A binder for this site on a bacterial MerR-family DNA-binding transcriptional regulator had to cope with mixed chemistry. The mostly helical surface combined charged and polar groups, which need new partners when they give up water, with nonpolar side chains, which favor burial.

Target sequence: MRIAELESRTGLGRHALRFYEREGLLTGVRRGANNYRDYPESAVRDATLLQQLQSLGFSLKEIGEVLAAMRAKSIDCAQGALLMAQKRAAVDAQIAQLRQVSKVLAREQQRLQERAAQHLQSKTPTPASASGPGPGSNRPR

Starting nanobody (VHH) sequence: EVQLVESGGGLVQAGGSLRLSCVASGIIFGMLAMAWYRQPPGNERDWVATIVGDKTNYADSVKGRFTVSRDNAKNTLYLQMNSLEPEDTATYYCWDIWEDIWGQGTLVTVSS

Here is the predicted structure of the unmutated complex.
Amino acid sequence: MRIAELESRTGLGRHALRFYEREGLLTGVRRGANNYRDYPESAVRDATLLQQLQSLGFSLKEIGEVLAAMRAKSIDCAQGALLMAQKRAAVDAQIAQLRQVSKVLAREQQRLQERAAQHLQSKTPTPASASGPGPGSNRPR
Amino acid sequence: EVQLVESGGGLVQAGGSLRLSCVASGIIFGMLAMAWYRQPPGNERDWVATIVGDKTNYADSVKGRFTVSRDNAKNTLYLQMNSLEPEDTATYYCWDIWEDIWGQGTLVTVSS
Repeated sequence: MRIAELESRTGLGRHALRFYEREGLLTGVRRGANNYRDYPESAVRDATLLQQLQSLGFSLKEIGEVLAAMRAKSIDCAQGALLMAQKRAAVDAQIAQLRQVSKVLAREQQRLQERAAQHLQSKTPTPASASGPGPGSNRPR
Repeated sequence: EVQLVESGGGLVQAGGSLRLSCVASGIIFGMLAMAWYRQPPGNERDWVATIVGDKTNYADSVKGRFTVSRDNAKNTLYLQMNSLEPEDTATYYCWDIWEDIWGQGTLVTVSS
């Protein structure tokens, strides 16, 4: 198939597809007499798998290893499950880290809200400019 | 073992609608990368639609009339076909792209 049809079937742009080809991640690509690229049907599988594994956080090197194992018929359900478990563990560690950051932000939000409320309560009815350029809003209560 | 079984084909009048189903069993990678193809009588198998993750792509001849969707809880791929034309007459196949497994097909006949 020509590159335009491969773009349509995969939803990938021709620059991304040519990049994958240059990286050796698409195989079986031939050149016709007019120097046009002719992509095999397997390019649909390879390109869609490439894009999906990238979206899951796999590196191009890791993806190349997966594709090579699949072409050689040397990957099975157990190996696939192990690769997914390893990536899931890495993602779960990142989620745990972000949850800690969220807790810190929640404590700071609450602290600042309480200080803001104390500042408003400590203000007596004053002229409109009373919280002017000075740090009046920063004063202890 | 991976198996795909299509259903929902039949005879329909032009302008009508059908929903095809493809039920998967024994799949390794889930239904993350699936496609619909069709084979008109006496012709080669033509691409209809692809779904990879949440991203869908359609052949120009079916765009706006056909919708592919997936229900991962039921391991089922769907093709909603609206505004059917006689040119849509074909045997429709589902393909698990990463497993490289095809279903047996379901026949759709659109009469004028």

All structures and outcomes here came from computation, not from experiment. Numbering runs sequentially along each chain rather than by an antibody scheme, and residues belong to the binder unless marked as the target's.

## Design 1: CDR1 and CDR2

M31→F + V52→R gave a better predicted binder than the starting nanobody, which could not be placed reliably on the target. R52, in CDR2, hydrogen-bonded to target Q51 and the backbone of target T10, a task suited to a long side chain with several donors. F31, in CDR1, made no consistent contact. The contacts pointed to the arginine, but neither substitution was tested alone. Both were carried forward.

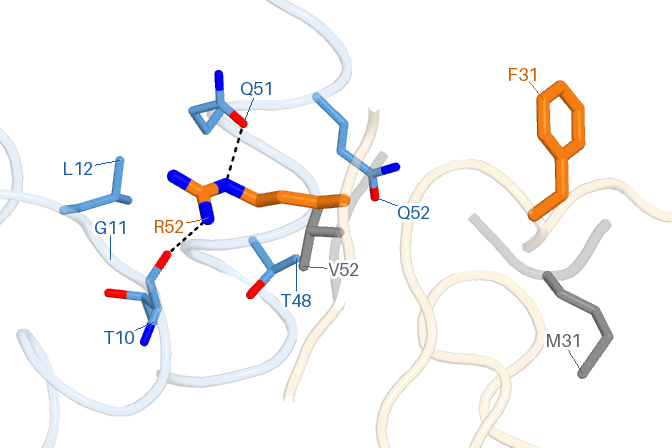
V52→R and M31→F near target T10, Q51 and Q52, with old side chains gray, new ones orange and target residues blue. In every panel, a dashed line is a polar contact in that particular model; only those that persist from model to model count as bonds in the text.

## Design 2: Arginine at 100

D100→R produced a far poorer predicted binder than the best design so far. D100, in CDR3, had rested against target R45, and the variant had no dependable binding pose. Placing a positive charge beside another arginine probably turned attraction into repulsion.

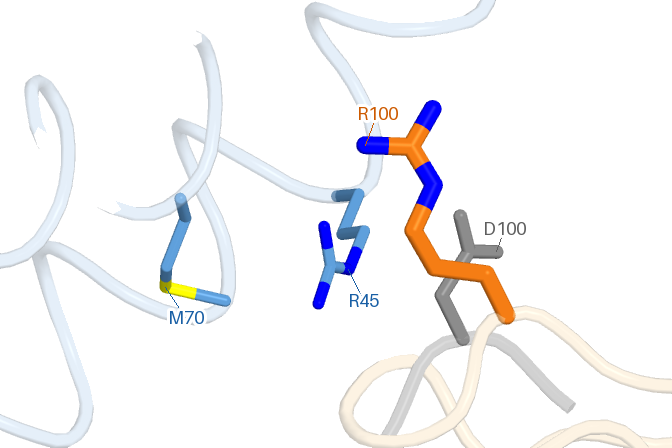
D100→R laid onto the earlier design's pose, with target R45 and M70.

## Design 3: Valine at 50

With T50→V, the nanobody was a much poorer predicted binder. T50, in CDR2, had hydrogen-bonded to the backbone of target R9. Valine is similar in size but has a methyl in place of the hydroxyl, so lost polarity may explain why no convincing complex emerged.

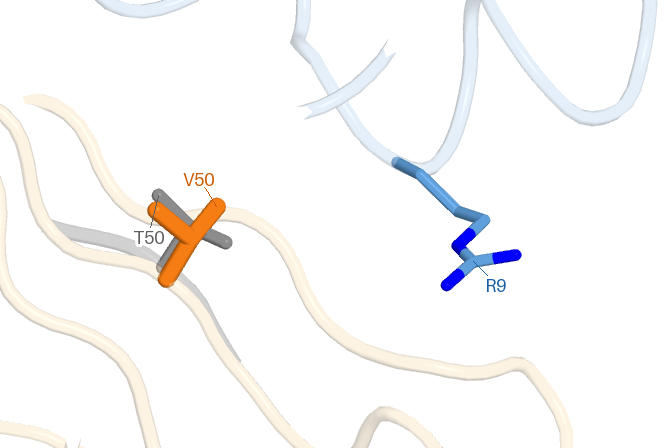
T50→V beside target R9.

## Design 4: Glycine at 100

D100→G made a far poorer predicted binder. It deleted the side chain that had lain against target R45, and the placement became uncertain. Since glycine is uncharged, this suggested that aspartate contributed something of its own, and that repulsion was only part of the trouble in design 2.

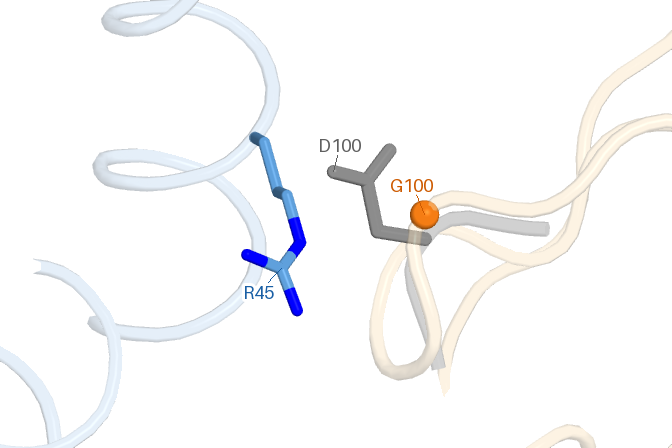
D100→G superimposed on the earlier design's pose, beside target R45.

## Design 5: Positions 33 and 95

A33→H + W95→Q yielded a much poorer predicted binder, with no reliable pose. A33 had grazed target T48 and Q52, while W95 had leaned on target R45. Histidine may have crowded a tight spot, or glutamine may have been a weak replacement for an aromatic face against arginine.

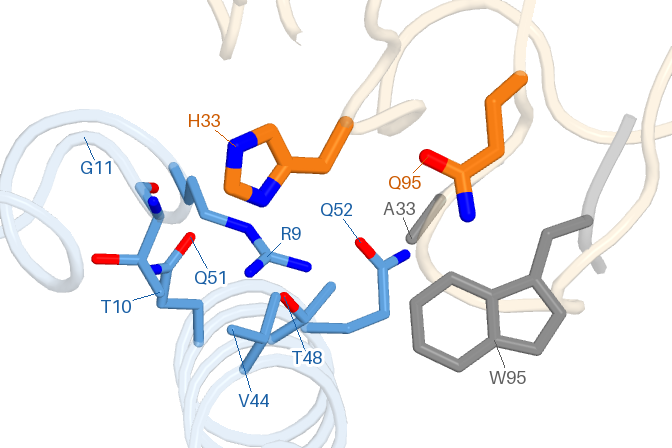
A33→H and W95→Q amid target R9, V44, T48 and Q52.

## Design 6: Phenylalanine at 97

I97→F was a better predicted binder and became the best design so far. Isoleucine, in CDR3, had packed against target R45 and T48. Phenylalanine kept those contacts and the backbone hydrogen bond to target R45, and also reached target V44 and L49. The larger ring probably covered this nonpolar stretch of helix more fully.

Elsewhere, Y37 gained a hydrogen bond to target R9, N57 gained one to the backbone of target S8, and R52 settled against target Q52. T50 lost its bond to the backbone of target R9, so that bond was dispensable in this setting.

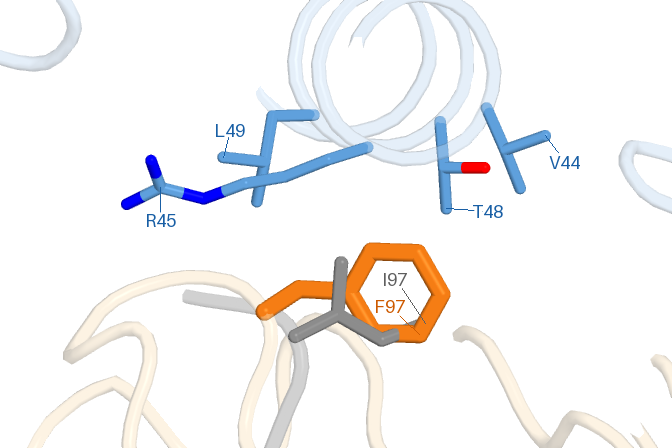
I97→F against target V44, R45, T48 and L49.

## Design 7: Tyrosine at 53

G53→Y resulted in a poorer predicted binder. Glycine, in CDR2, had only brushed target Q52, whereas tyrosine lay against target Q52, S55 and L56 and hydrogen-bonded to that serine. However, F97 lost contact with target V44, and D100 lost a salt bridge with target R45. The local gains apparently cost more in the fit of CDR3 than they were worth.

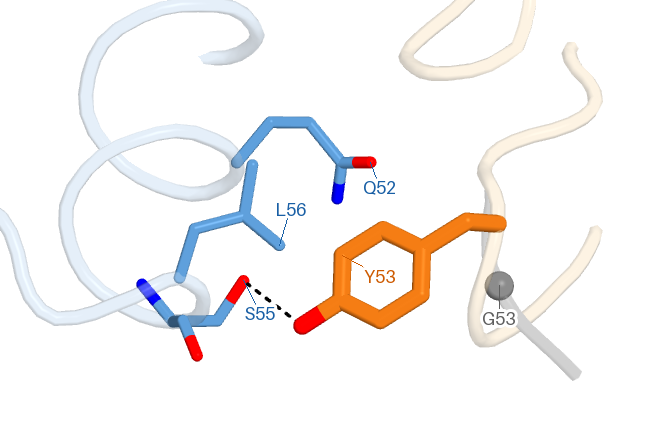
G53→Y with target Q52, S55 and L56.

## Design 8: Positions 97 and 100

F97→I + D100→N led to a far poorer predicted binder. Isoleucine no longer reached target V44 and L49, and neutral asparagine stayed against target R45 without the salt bridge. Hydrogen bonds from Y37 and N57 to target R9 and from L32 to target Q52 also disappeared, although T50 regained its own. Lost packing and lost charge could both have contributed.

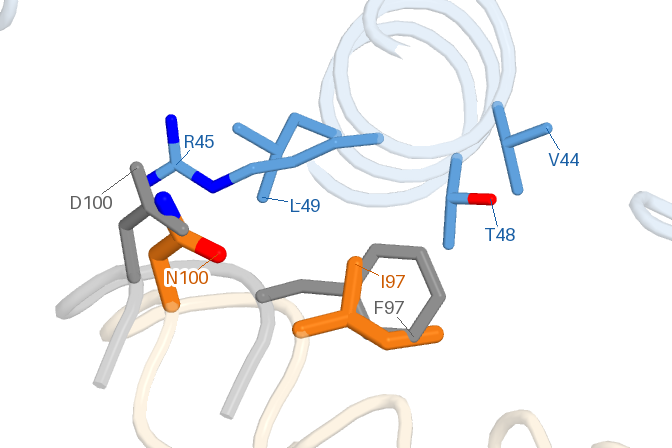
F97→I and D100→N near target V44, R45, T48 and L49.

## Design 9: Glycine at 33

After A33→G, the design was a much poorer predicted binder. Alanine's faint contact with target T48 vanished, which alone hardly explained the result. Contacts also shifted elsewhere: F31, L32 and T50 gained some, but L32 lost its backbone hydrogen bond to target Q52, and R52 lost its hold on target T10 and Q52. Glycine's flexibility may have unsettled CDR1 and its neighbors.

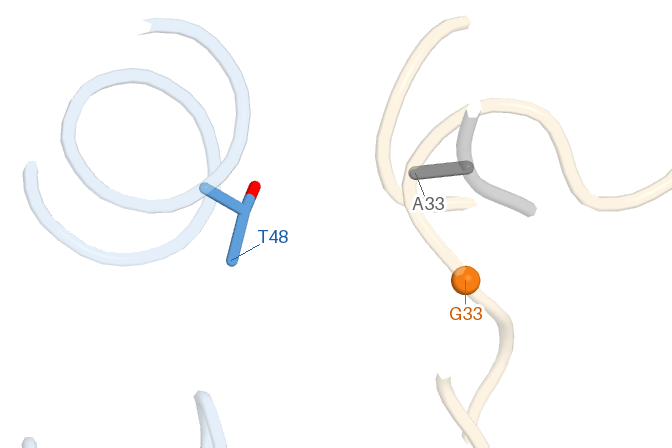
A33→G next to target T48.

## Design 10: Positions 32 and 57

L32→G + N57→S gave a far poorer predicted binder. L32 had met target Q52 with both packing and a backbone hydrogen bond, while glycine scarcely reached it. N57 had bonded to the backbone of target S8 and R9, and the shorter serine kept only the former. In CDR3, F97 gained packing on target Q52 but lost target V44 and its backbone bond to target R45, which W95 also left. Either truncation might have shifted the interface.

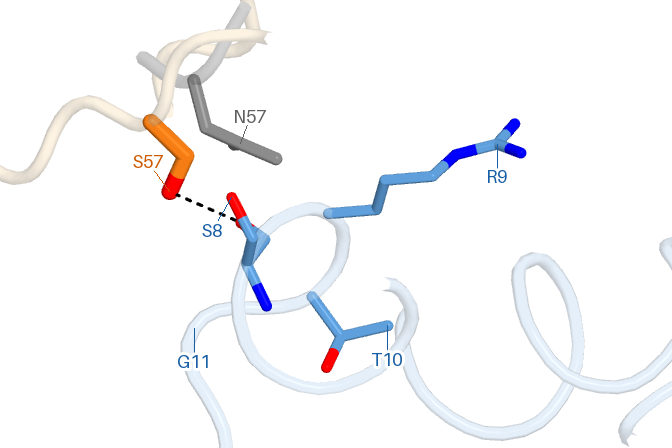
N57→S beside target S8, R9, T10 and G11.

## Design 11: Positions 32 and 98

The pair L32→T + W98→F made a much poorer predicted binder that could not be positioned with confidence. W98 had covered target L53, V66 and M70 and made a backbone hydrogen bond to target R45. Phenylalanine may have been too small for that hydrophobic patch, though putting polar threonine at 32 could also have been responsible.

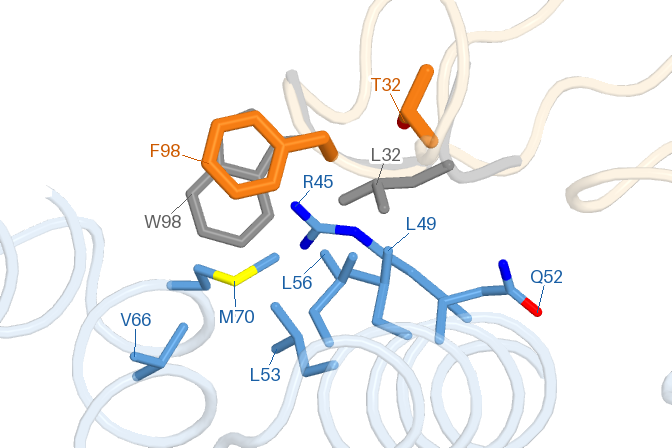
W98→F and L32→T laid onto the earlier design's pose, with target Q52, L53, V66 and M70.

## Design 12: Positions 50 and 98

T50→W + W98→I was a far poorer predicted binder, lacking a credible pose. Tryptophan added bulk where threonine had just skimmed target R9, and isoleucine offered less surface to target L53, V66 and M70. Crowding and lost coverage were both plausible causes.

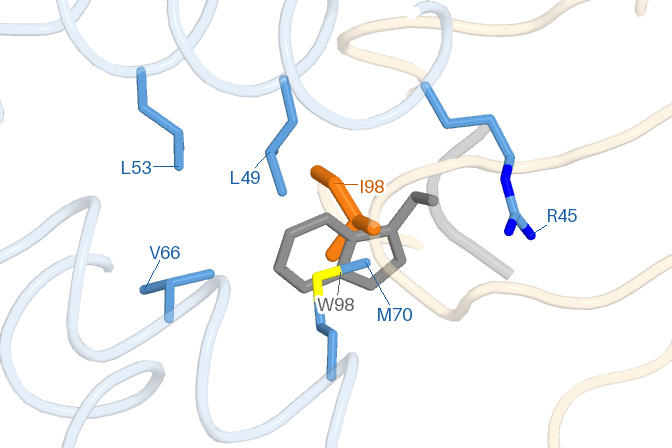
W98→I facing target L49, L53, V66 and M70.

## Design 13: Positions 32 and 53

Combining L32→T + G53→Y produced a much poorer predicted binder. Both original residues had touched target Q52, and the variant found no settled placement. Tyrosine alone had been less damaging in design 7, suggesting that the short, polar threonine added a penalty.

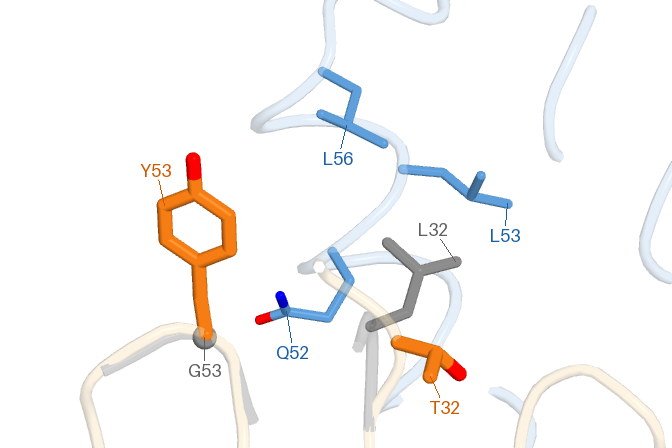
L32→T and G53→Y overlaid on the earlier design's pose, near target Q52, L53 and L56.

## Design 14: Positions 50 and 100

T50→P + D100→T left a far poorer predicted binder, with no trustworthy pose. Threonine could not reproduce the salt bridge from D100 to target R45. Proline, replacing a residue in light contact with target R9, may also have distorted the binder's backbone.

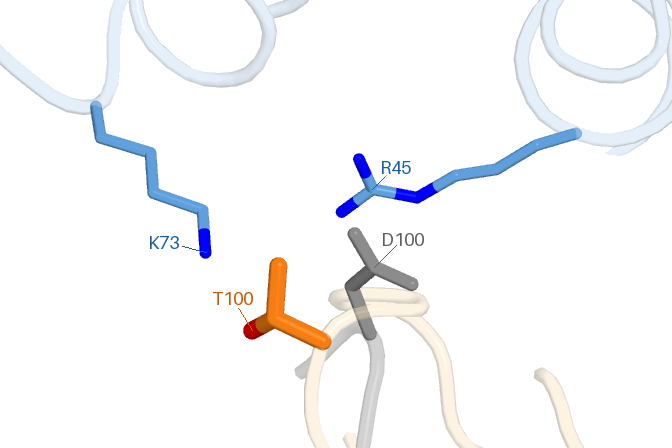
D100→T laid onto the earlier design's pose, with target R45 and K73.

## Design 15: Asparagine at 99

With E99→N, predicted binding was essentially unchanged. Both side chains only grazed target R45, so charge seemed to matter little at this CDR3 position. L32 lost its backbone hydrogen bond to target Q52 at no evident cost. The substitution was not kept.

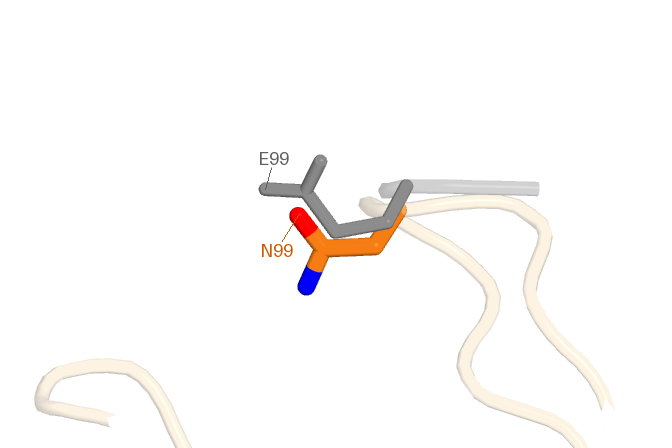
E99→N, with no target residue close enough to be drawn.

## Design 16: Positions 97 and 99

F97→I + E99→N proved a much poorer predicted binder. Position 97 again gave up target V44 and L49, Y37 lost its bond to target R9, and W98 lost target V66. The backbone bond to target Q52 passed from L32 to F31. Because E99→N alone had been neutral, removal of the ring was the likely cause.

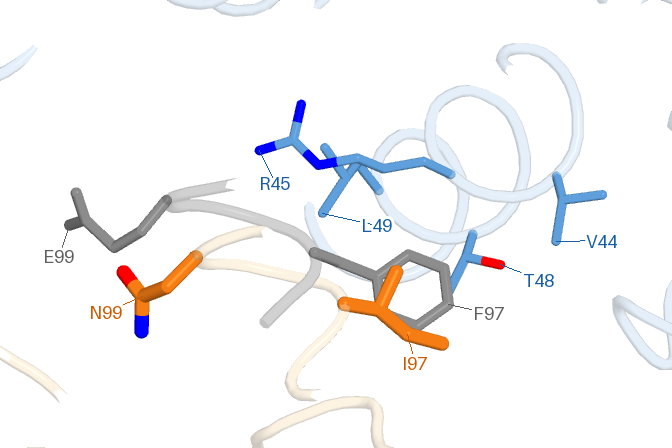
F97→I and E99→N with target V44, R45, T48 and L49.

## Design 17: Positions 32 and 99

L32→F + E99→D gave a better predicted binder than design 6, still the best design so far, and both substitutions were kept. Leucine had packed against target Q52, and phenylalanine extended this to the nonpolar target L53 and L56. Position 32 lost its backbone hydrogen bond to target Q52, but F31 and A33 each gained one, and F31 also packed there. W98 lost target V66, and D100 lost its salt bridge. D99 remained marginal near target R45, so the new ring was the likelier source of the gain, although it was never tested alone.

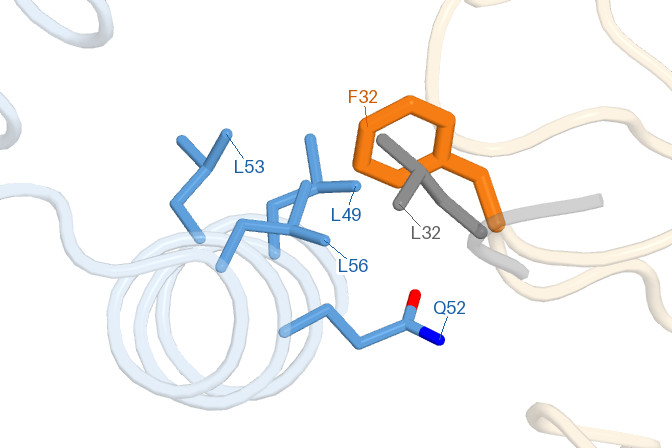
L32→F against target L49, Q52, L53 and L56.

## What the target favored

Design 17 was the best overall. Carrying M31→F + L32→F + V52→R + I97→F + E99→D, it was a far better predicted binder than the start, with a confidently modelled interface.

Final sequence: EVQLVESGGGLVQAGGSLRLSCVASGIIFGFFAMAWYRQPPGNERDWVATIRGDKTNYADSVKGRFTVSRDNAKNTLYLQMNSLEPEDTATYYCWDFWDDIWGQGTLVTVSS

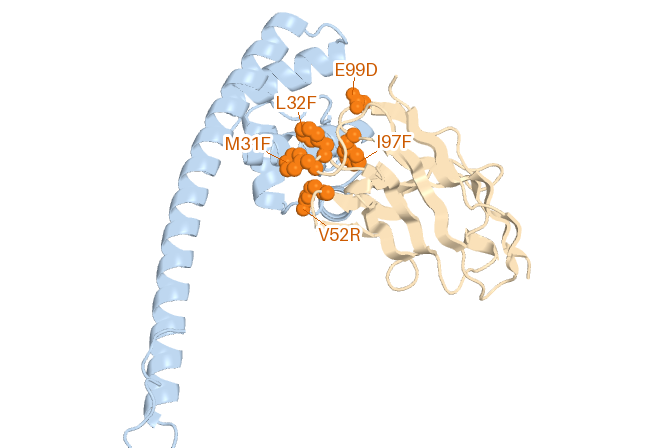
The whole final complex, with the target pale blue, the binder pale orange and side chains that differ from the start as orange spheres.

The predictions favored broad aromatic side chains over the target's helices: F97 on target V44, R45, T48 and L49, W98 on target L49, L53 and M70, and F31 and F32 around target Q52 and L56. The target's arginines also had aromatic partners, W95 for target R45 and framework W47 for target R9. Hydrogen bonds completed the interface, from the CDR1 backbone to target Q52, from R52 to the backbone of target T10, and from framework Y37 to target R9.

The predictions also favored alanine at 33, threonine at 50 and aspartate at 100, even though the final model lacked that salt bridge, while position 99 tolerated the polar replacements tried. They disfavored designs with smaller side chains at 32, 95, 97 or 98, and tyrosine at 53, whose new contacts came at the expense of existing ones.